The target is a bacterial HMA domain-containing protein, possibly just one domain of it.

Target sequence: MNDTLKFKTNIKCSSCVAKVTPFLDAEEGIKQWQVDTTTADKILTVETNGMTESEIKEAVEKLGFKIESV

Starting minibinder: MKKLDEVIEELKNKPNGRAEFEEDGLRFELITERMVRNGKDKYMAVVFYYEGNRIIDNVSSDEYDSHKEALKEAKELAKELIKKRKAKQ

Predicted structure:
Amino acid sequence: MNDTLKFKTNIKCSSCVAKVTPFLDAEEGIKQWQVDTTTADKILTVETNGMTESEIKEAVEKLGFKIESV
Amino acid sequence: MKKLDEVIEELKNKPNGRAEFEEDGLRFELITERMVRNGKDKYMAVVFYYEGNRIIDNVSSDEYDSHKEALKEAKELAKELIKKRKAKQ
Repeated sequence: MNDTLKFKTNIKCSSCVAKVTPFLDAEEGIKQWQVDTTTADKILTVETNGMTESEIKEAVEKLGFKIESV
Repeated sequence: MKKLDEVIEELKNKPNGRAEFEEDGLRFELITERMVRNGKDKYMAVVFYYEGNRIIDNVSSDEYDSHKEALKEAKELAKELIKKRKAKQ
């Protein structure tokens, strides 16, 4: 069973999602991911395939976005 | 490369546009976006800071009822981002 992790981010818009997409899609330790930009929290949901919470946060921070554990 | 003021002028009538600019040797991209929220148009903008092909930092405006308001905030946010990145050089 894959773990599903949720994070609060500042990935605010479809253009921001487009910028992170090639990098998150390229992460082999991420099976699926989704950002809900329609709410204030901008929740990133990640279904992991081997990446830890800390590794996911680090990857997103390297793209210039803020991310916090929920 | 264009400067911030040139990009702001270029995007004044482009609510779904993008343009790159340079300030003090630092490279940025301003993107404007029109969205539909509950049947109404909303407008925002985001500024990205790059090193090479990598996004290093970004800042986004609030959502406004007009493109002009969003672009006005984006100009101020770009100035702050430039200041922030210069301080980290």

All structures and effects described here are computational predictions, and none has been confirmed by experiment.

## Mutant 1: E29L

E29L was predicted to impair binding. E29, on the binder's second strand, had formed a salt bridge with target K19. Leucine cannot pair with that charge, and the mutant could not be placed on the target with confidence. The lost salt bridge was the likely cause, and the starting design was kept.

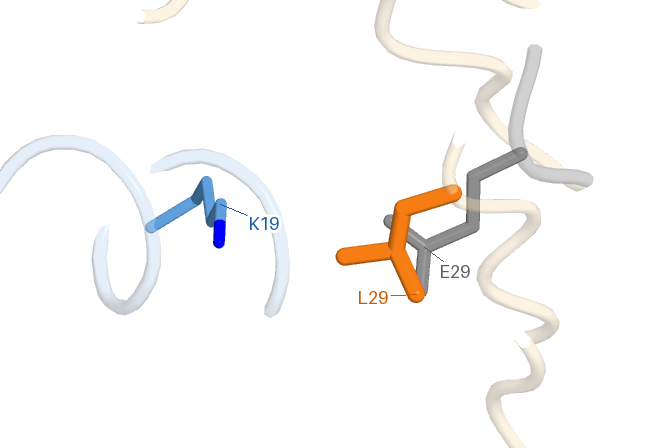
E29L beside target K19, with the old side chain in gray, the new one in orange and target residues in blue. These views use one predicted model apiece and draw its polar contacts as dashes; the discussion ignores those that don't recur across predictions.

## Mutant 2: R18F+Y50R+I55L+I56L

With R18F+Y50R+I55L+I56L, the modelled interface deteriorated. R18F removed a positive charge near target K19, but Y50R introduced another where tyrosine had hydrogen-bonded to that lysine. Binder I55 had also rested against it, while I56 only grazed target G64. No reliable binding mode emerged, so charge repulsion was a plausible explanation at most.

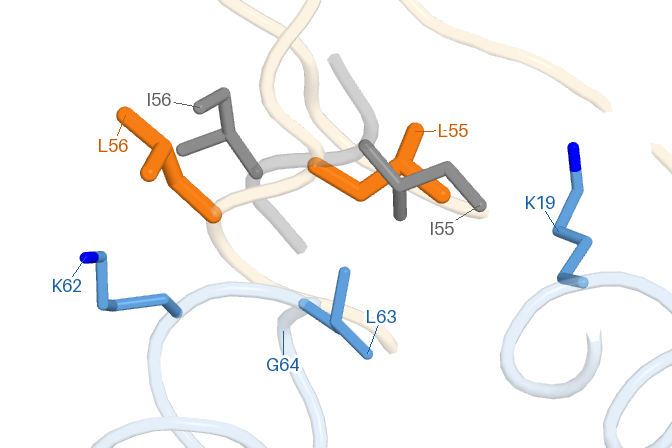
I55L and I56L with target K19, K62, L63 and G64.

## Mutant 3: E29W+F48N

E29W+F48N was predicted to destabilize the complex. It removed the acidic partner of target K19 along with the strand 3 ring that had lain against target C16 and K19. A small, polar asparagine is a poor substitute for that nonpolar surface, but the mutant's position was uncertain and the two effects could not be separated.

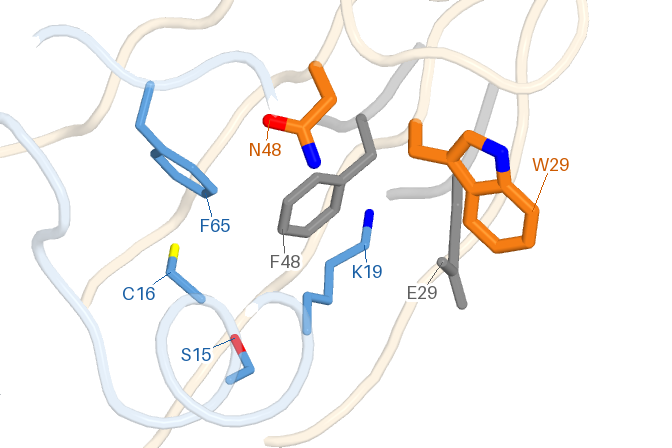
E29W and F48N near target S15, C16, K19 and F65.

## Mutant 4: R54K

R54K left predicted binding about the same. The arginine, on strand 4, had only brushed target K62, and the lysine found no consistent partner. Keeping the charge at a marginal contact apparently mattered little, and the replacement was not adopted.

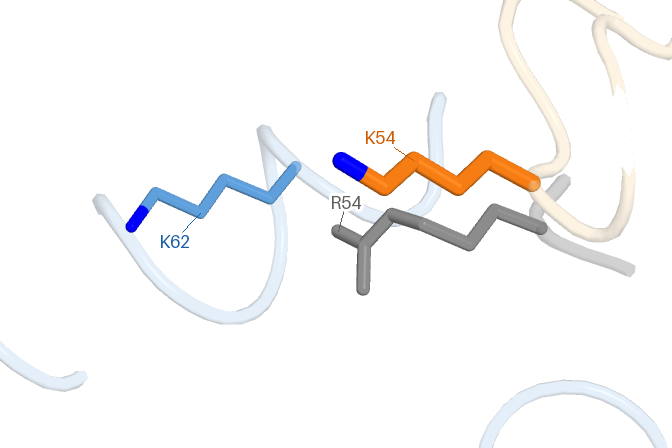
R54K beside target K62.

## Mutant 5: M44S+F48R

M44S+F48R gave a predicted loss. On strand 3, M44 had leaned against target K12 and C13, and F48 against target C16 and K19. Serine offers much less surface, and arginine would bring positive charge toward the target's K19. Either could have been responsible, and there was no dependable model of the new contacts.

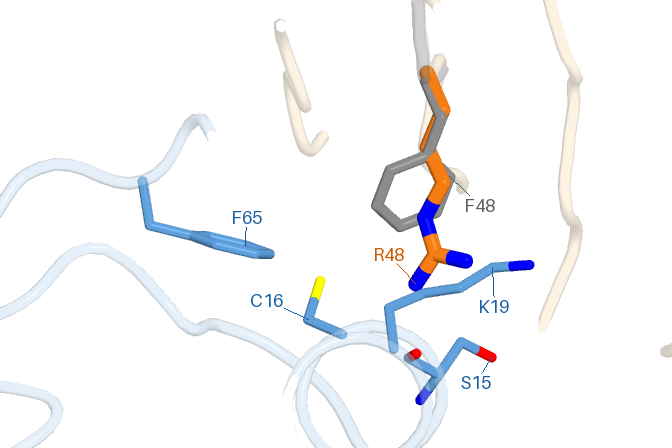
F48R laid onto the earlier design's pose, with target S15, C16, K19 and F65.

## Mutant 6: F48N+I56T+D57L+S60G

The modelled interaction got weaker with F48N+I56T+D57L+S60G. The F48 ring was gone again, and glycine removed the S60 side chain that had met target K12. Binder I56 and D57 had only skimmed target G64, making them less obvious suspects, although the uncertain docking left the cause open.

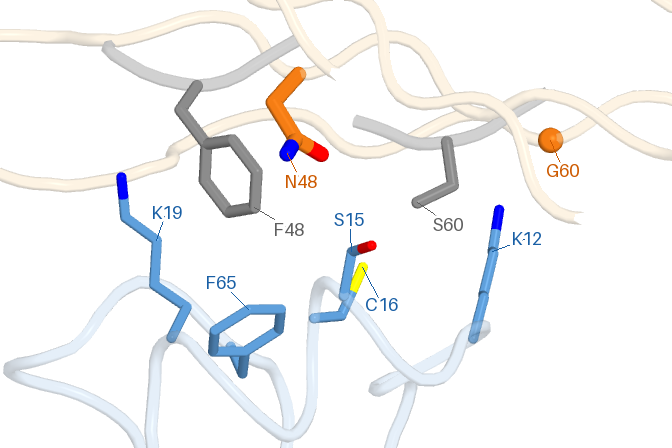
F48N and S60G with target K12, S15, C16, K19 and F65.

## Mutant 7: E29K

E29K was predicted to impair binding. It put a positive charge where the salt bridge to target K19 had been, and no convincing bound arrangement was found. Since both leucine and lysine fell short here, the negative charge was probably what counted. The starting sequence remained the best design so far.

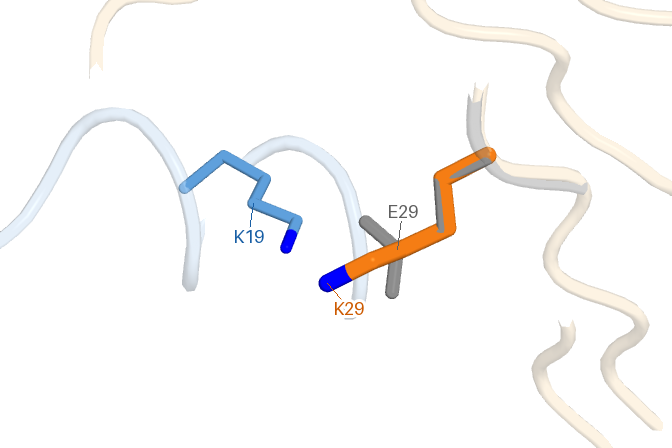
E29K superimposed on the earlier design's pose, next to target K19.

## Mutant 8: R37S+N38D

R37S+N38D was predicted to improve binding. R37, at the end of strand 2, had hardly reached target T37 and T38, and N38 in the following loop had no lasting contact. Now S37 hydrogen-bonded to target K42, while D38 paired backbone to backbone with target T38 and hydrogen-bonded to the backbone of target A40.

Elsewhere, binder M35 settled against target C13, and S61 gained a backbone hydrogen bond to target K12. A smaller, less positive edge may have let the binder sit better against this lysine-bearing surface. Both replacements were carried forward.

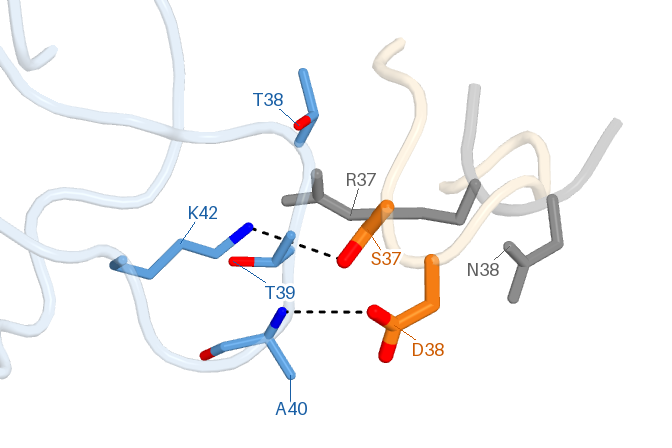
R37S and N38D with target T38, T39, A40 and K42, the old binder laid onto the new pose.

## Mutant 9: M44V

Adding M44V brought a predicted gain. Methionine had contacted target K12 and C13, whereas valine kept only the cysteine, and binder I31 eased away from target S15. These contacts did not explain the improvement, though valine's preference for β-strands may have helped. V44 became part of the best design so far.

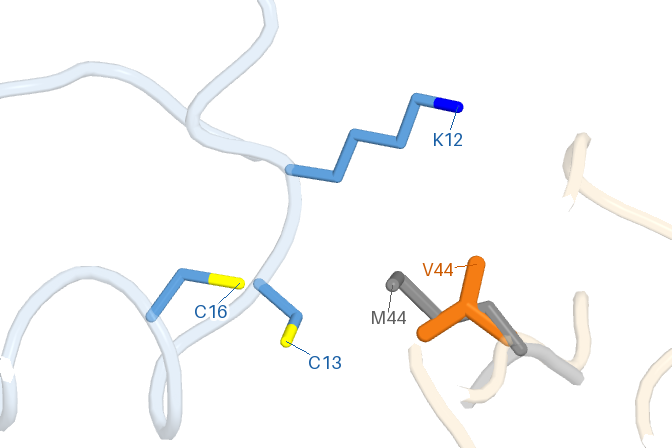
M44V with target K12, C13 and C16.

## Mutant 10: E29P+I31L+F48P+I56V

With E29P+I31L+F48P+I56V, the modelled interface deteriorated sharply. The prolines removed the salt bridge to target K19 and the ring that covered target C16, K19 and F65. Proline also lacks a backbone NH, so it may have disrupted strands 2 and 3. Binder I31 and I56 had made only faint contacts. The mutant had no trustworthy placement and was discarded.

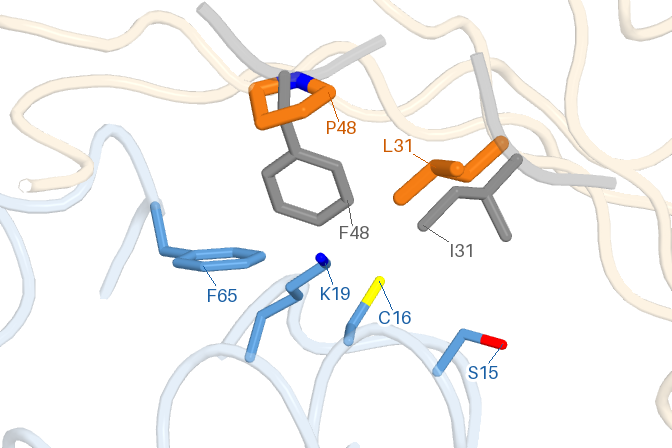
F48P and I31L on the earlier design's pose, with target S15, C16, K19 and F65.

## Mutant 11: M35F

M35F made the modelled interaction weaker. The strand 2 methionine had fitted against both target K12 and C13, but phenylalanine retained only C13. A flexible chain probably followed this surface better than a rigid ring, and M35 stayed.

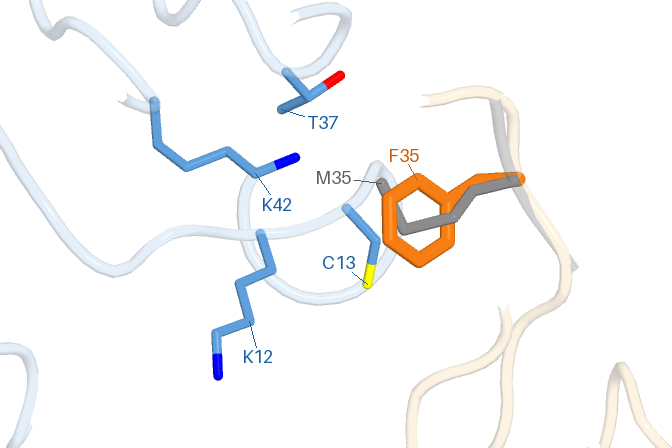
M35F among target K12, C13, T37 and K42.

## Mutant 12: S37R

S37R, a return to the starting residue, was predicted to destabilize the complex substantially. Arginine hydrogen-bonded to the backbone of target T37 and lay against target T38, and binder I55 gained contact with target L63. However, the hydrogen bond to target K42 gave way to a close approach of like charges. Binder D38 also lost its backbone pairing with target T38, and N58 its hydrogen bond to the backbone of target L63.

The new contacts evidently did not compensate. This single replacement showed that serine mattered in this background, and it was retained.

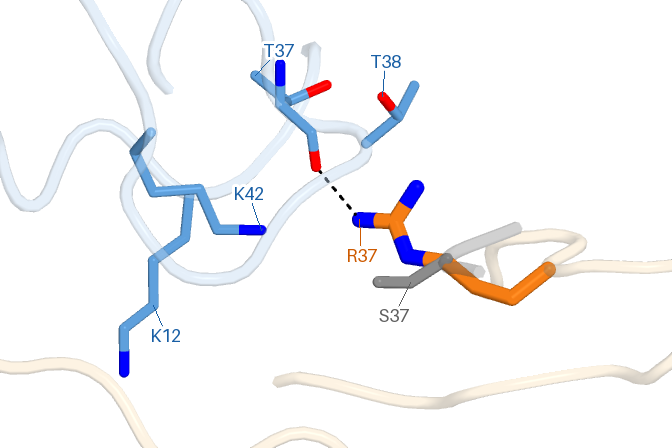
S37R with target K12, T37, T38 and K42, the old binder laid onto the new pose.

## Mutant 13: A74I

A74I was predicted to stabilize the complex. Position 74 lies in the binder's second helix, and neither residue made a steady contact with the target, although binder I31 regained its fit against target S15. The effect was presumably indirect, perhaps from a larger hydrophobic side chain adjusting how the helix supported the sheet. I74 was carried forward.

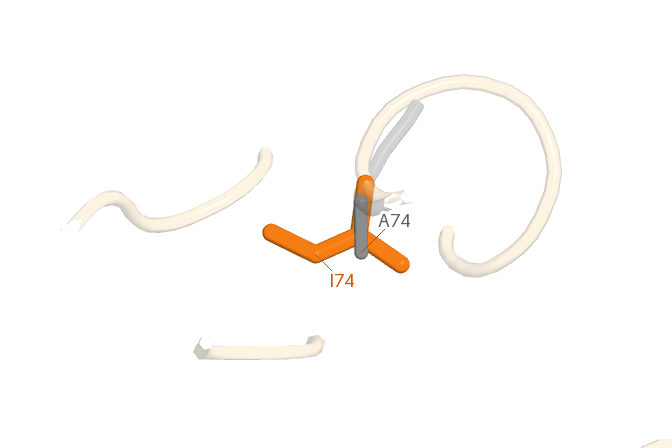
A74I, with no target residue close enough to be drawn.

## Mutant 14: I31V+R54M+I55L+I56K

With I31V+R54M+I55L+I56K, the modelled interface improved. M54 nestled against target F23, which arginine had only grazed. V31 and L55 made looser contact than their predecessors with target S15 and K19, respectively, and position 56 stayed at the fringe of target K62, L63 and G64. Binder F48 lost its contact with target F65.

Methionine against an aromatic ring was an appealing explanation, but no mutant tested it alone. All four replacements entered the best design so far.

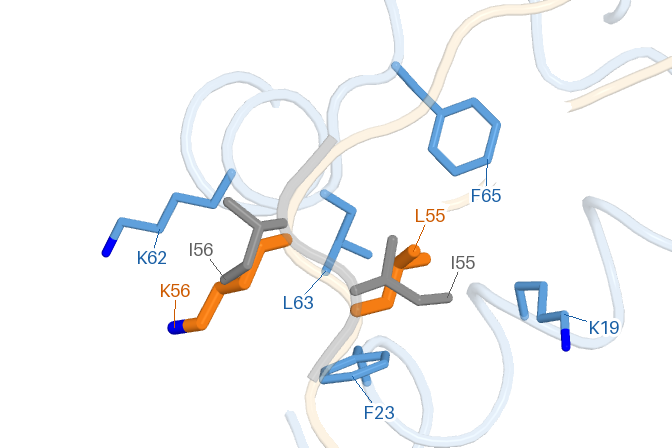
I55L and I56K with target K19, F23, K62, L63 and F65.

## Mutant 15: E33Y+V44I+V46I+S61K

E33Y+V44I+V46I+S61K produced a large predicted loss. Binder E33 had hydrogen-bonded to the backbones and side chains of target S14 and S15, a network tyrosine is unlikely to reproduce. The isoleucines added bulk where valines had met target C13 and C16, and K61 added positive charge where serine had engaged target K12. Without a credible bound structure, no single cause could be identified.

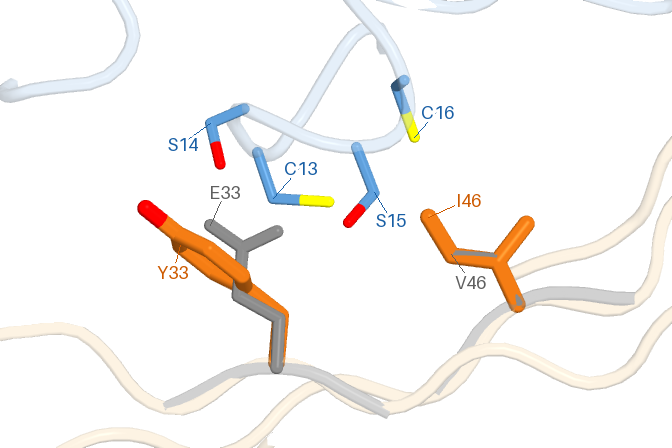
E33Y and V46I overlaid on the earlier design's pose, with target C13, S14, S15 and C16.

## Mutant 16: F48I

F48I was predicted to impair binding severely. Isoleucine still touched target K19 but no longer reached C16. Although binder L55 gained contact with target K19, hydrogen bonds vanished between S37 and target K42, N58 and target L63, and S60 and target K12. Hydrophobicity alone seemed insufficient, and the ring's reach and flat shape may have seated the whole sheet. F48 was kept.

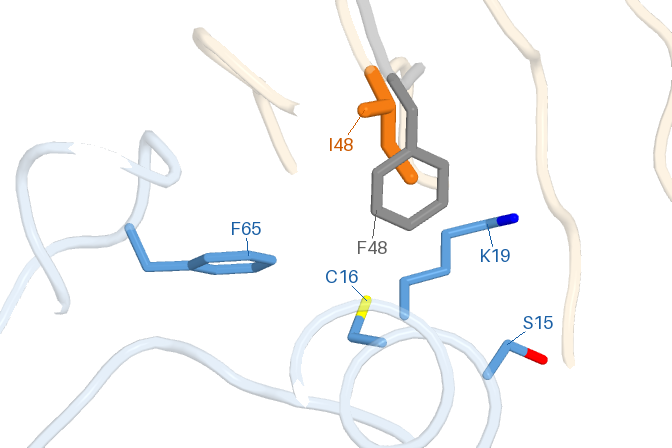
F48I with target S15, C16, K19 and F65.

## Mutant 17: N58L+D62E

N58L+D62E weakened the modelled interaction. Leucine sat against target G64 and F65 but could not supply asparagine's hydrogen bond to the backbone of target L63. Binder S60 also lost its hydrogen bond to target K12. Loop position 62 remained marginal to that lysine, so N58L was the likelier cause. Neither replacement was kept.

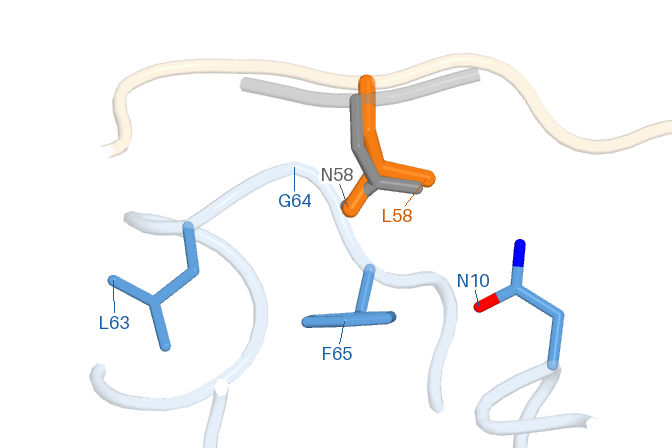
N58L beside target N10, L63, G64 and F65.

## Mutant 18: E29R+E33N

E29R+E33N was predicted to destabilize the complex greatly. Arginine reversed the charge facing target K19, while a shorter, neutral asparagine replaced the glutamate that had held target S14 and S15. The binder could no longer be positioned reliably, probably because strand 2 had lost these acidic anchors.

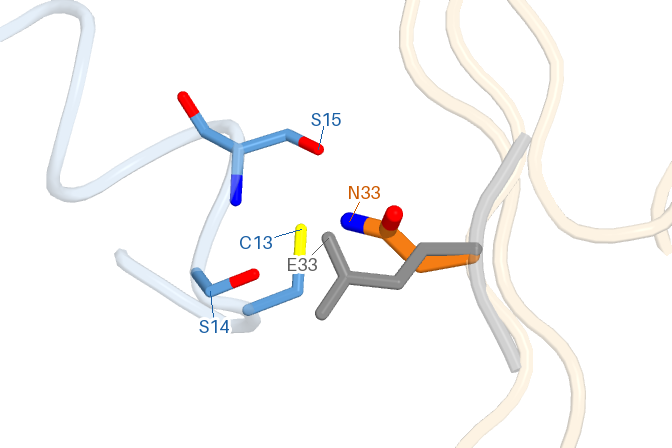
E33N mapped onto the earlier design's pose, with target C13, S14 and S15.

## Mutant 19: E33D+D57N

With E33D+D57N, the modelled interface deteriorated markedly. D33 preserved the hydrogen bonds to target S14 and S15 and the contact with C13, losing only the close fit against S14. N57, like the aspartate before it, just skirted target L63 and G64. These small differences did not account for so large a drop. Aspartate's shorter reach may have strained the fit, but the charge lost at position 57 could also have contributed.

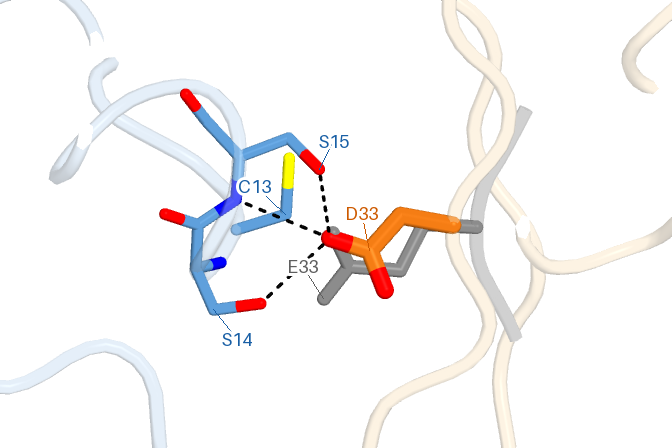
E33D with target C13, S14 and S15.

## What this target wants from a binder

Mutant 14 was the best design overall, with a confidently modelled interface and far better predicted binding than the start. It carried I31V+R37S+N38D+M44V+R54M+I55L+I56K+A74I.

Final sequence: MKKLDEVIEELKNKPNGRAEFEEDGLRFELVTERMVSDGKDKYVAVVFYYEGNMLKDNVSSDEYDSHKEALKEIKELAKELIKKRKAKQ

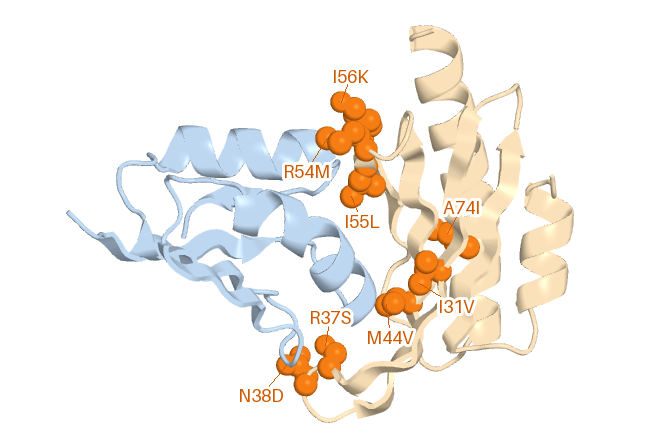
The whole final complex, with the target in pale blue, the binder in pale orange and side chains that differ from the start as orange spheres.

The predictions favored a β-sheet face combining acidic anchors with well-fitted nonpolar side chains. At its center were glutamate 29 for target K19, glutamate 33 for target S14 and S15, and phenylalanine 48 over target C16 and K19. Around the target's cysteines, flexible M35 and compact V44 were preferred, with V46 alongside.

At the edges, the favored design had a small polar S37 facing target K42, followed by D38 pairing with the target backbone, and N58 hydrogen-bonding to the backbone of target L63. Other contacts, never tested singly, linked Y50 to target K19, M54 to target F23, S60 and S61 to target K12, and E63 to target K42. Away from the interface, isoleucine was favored over alanine at binder position 74.

The predictions argued against positive charge facing target K19 or K42, removing the ring at binder position 48 and adding one at 35. Mutants that altered E33 or N58, or put prolines in the strands, were also disfavored, though each carried other replacements too.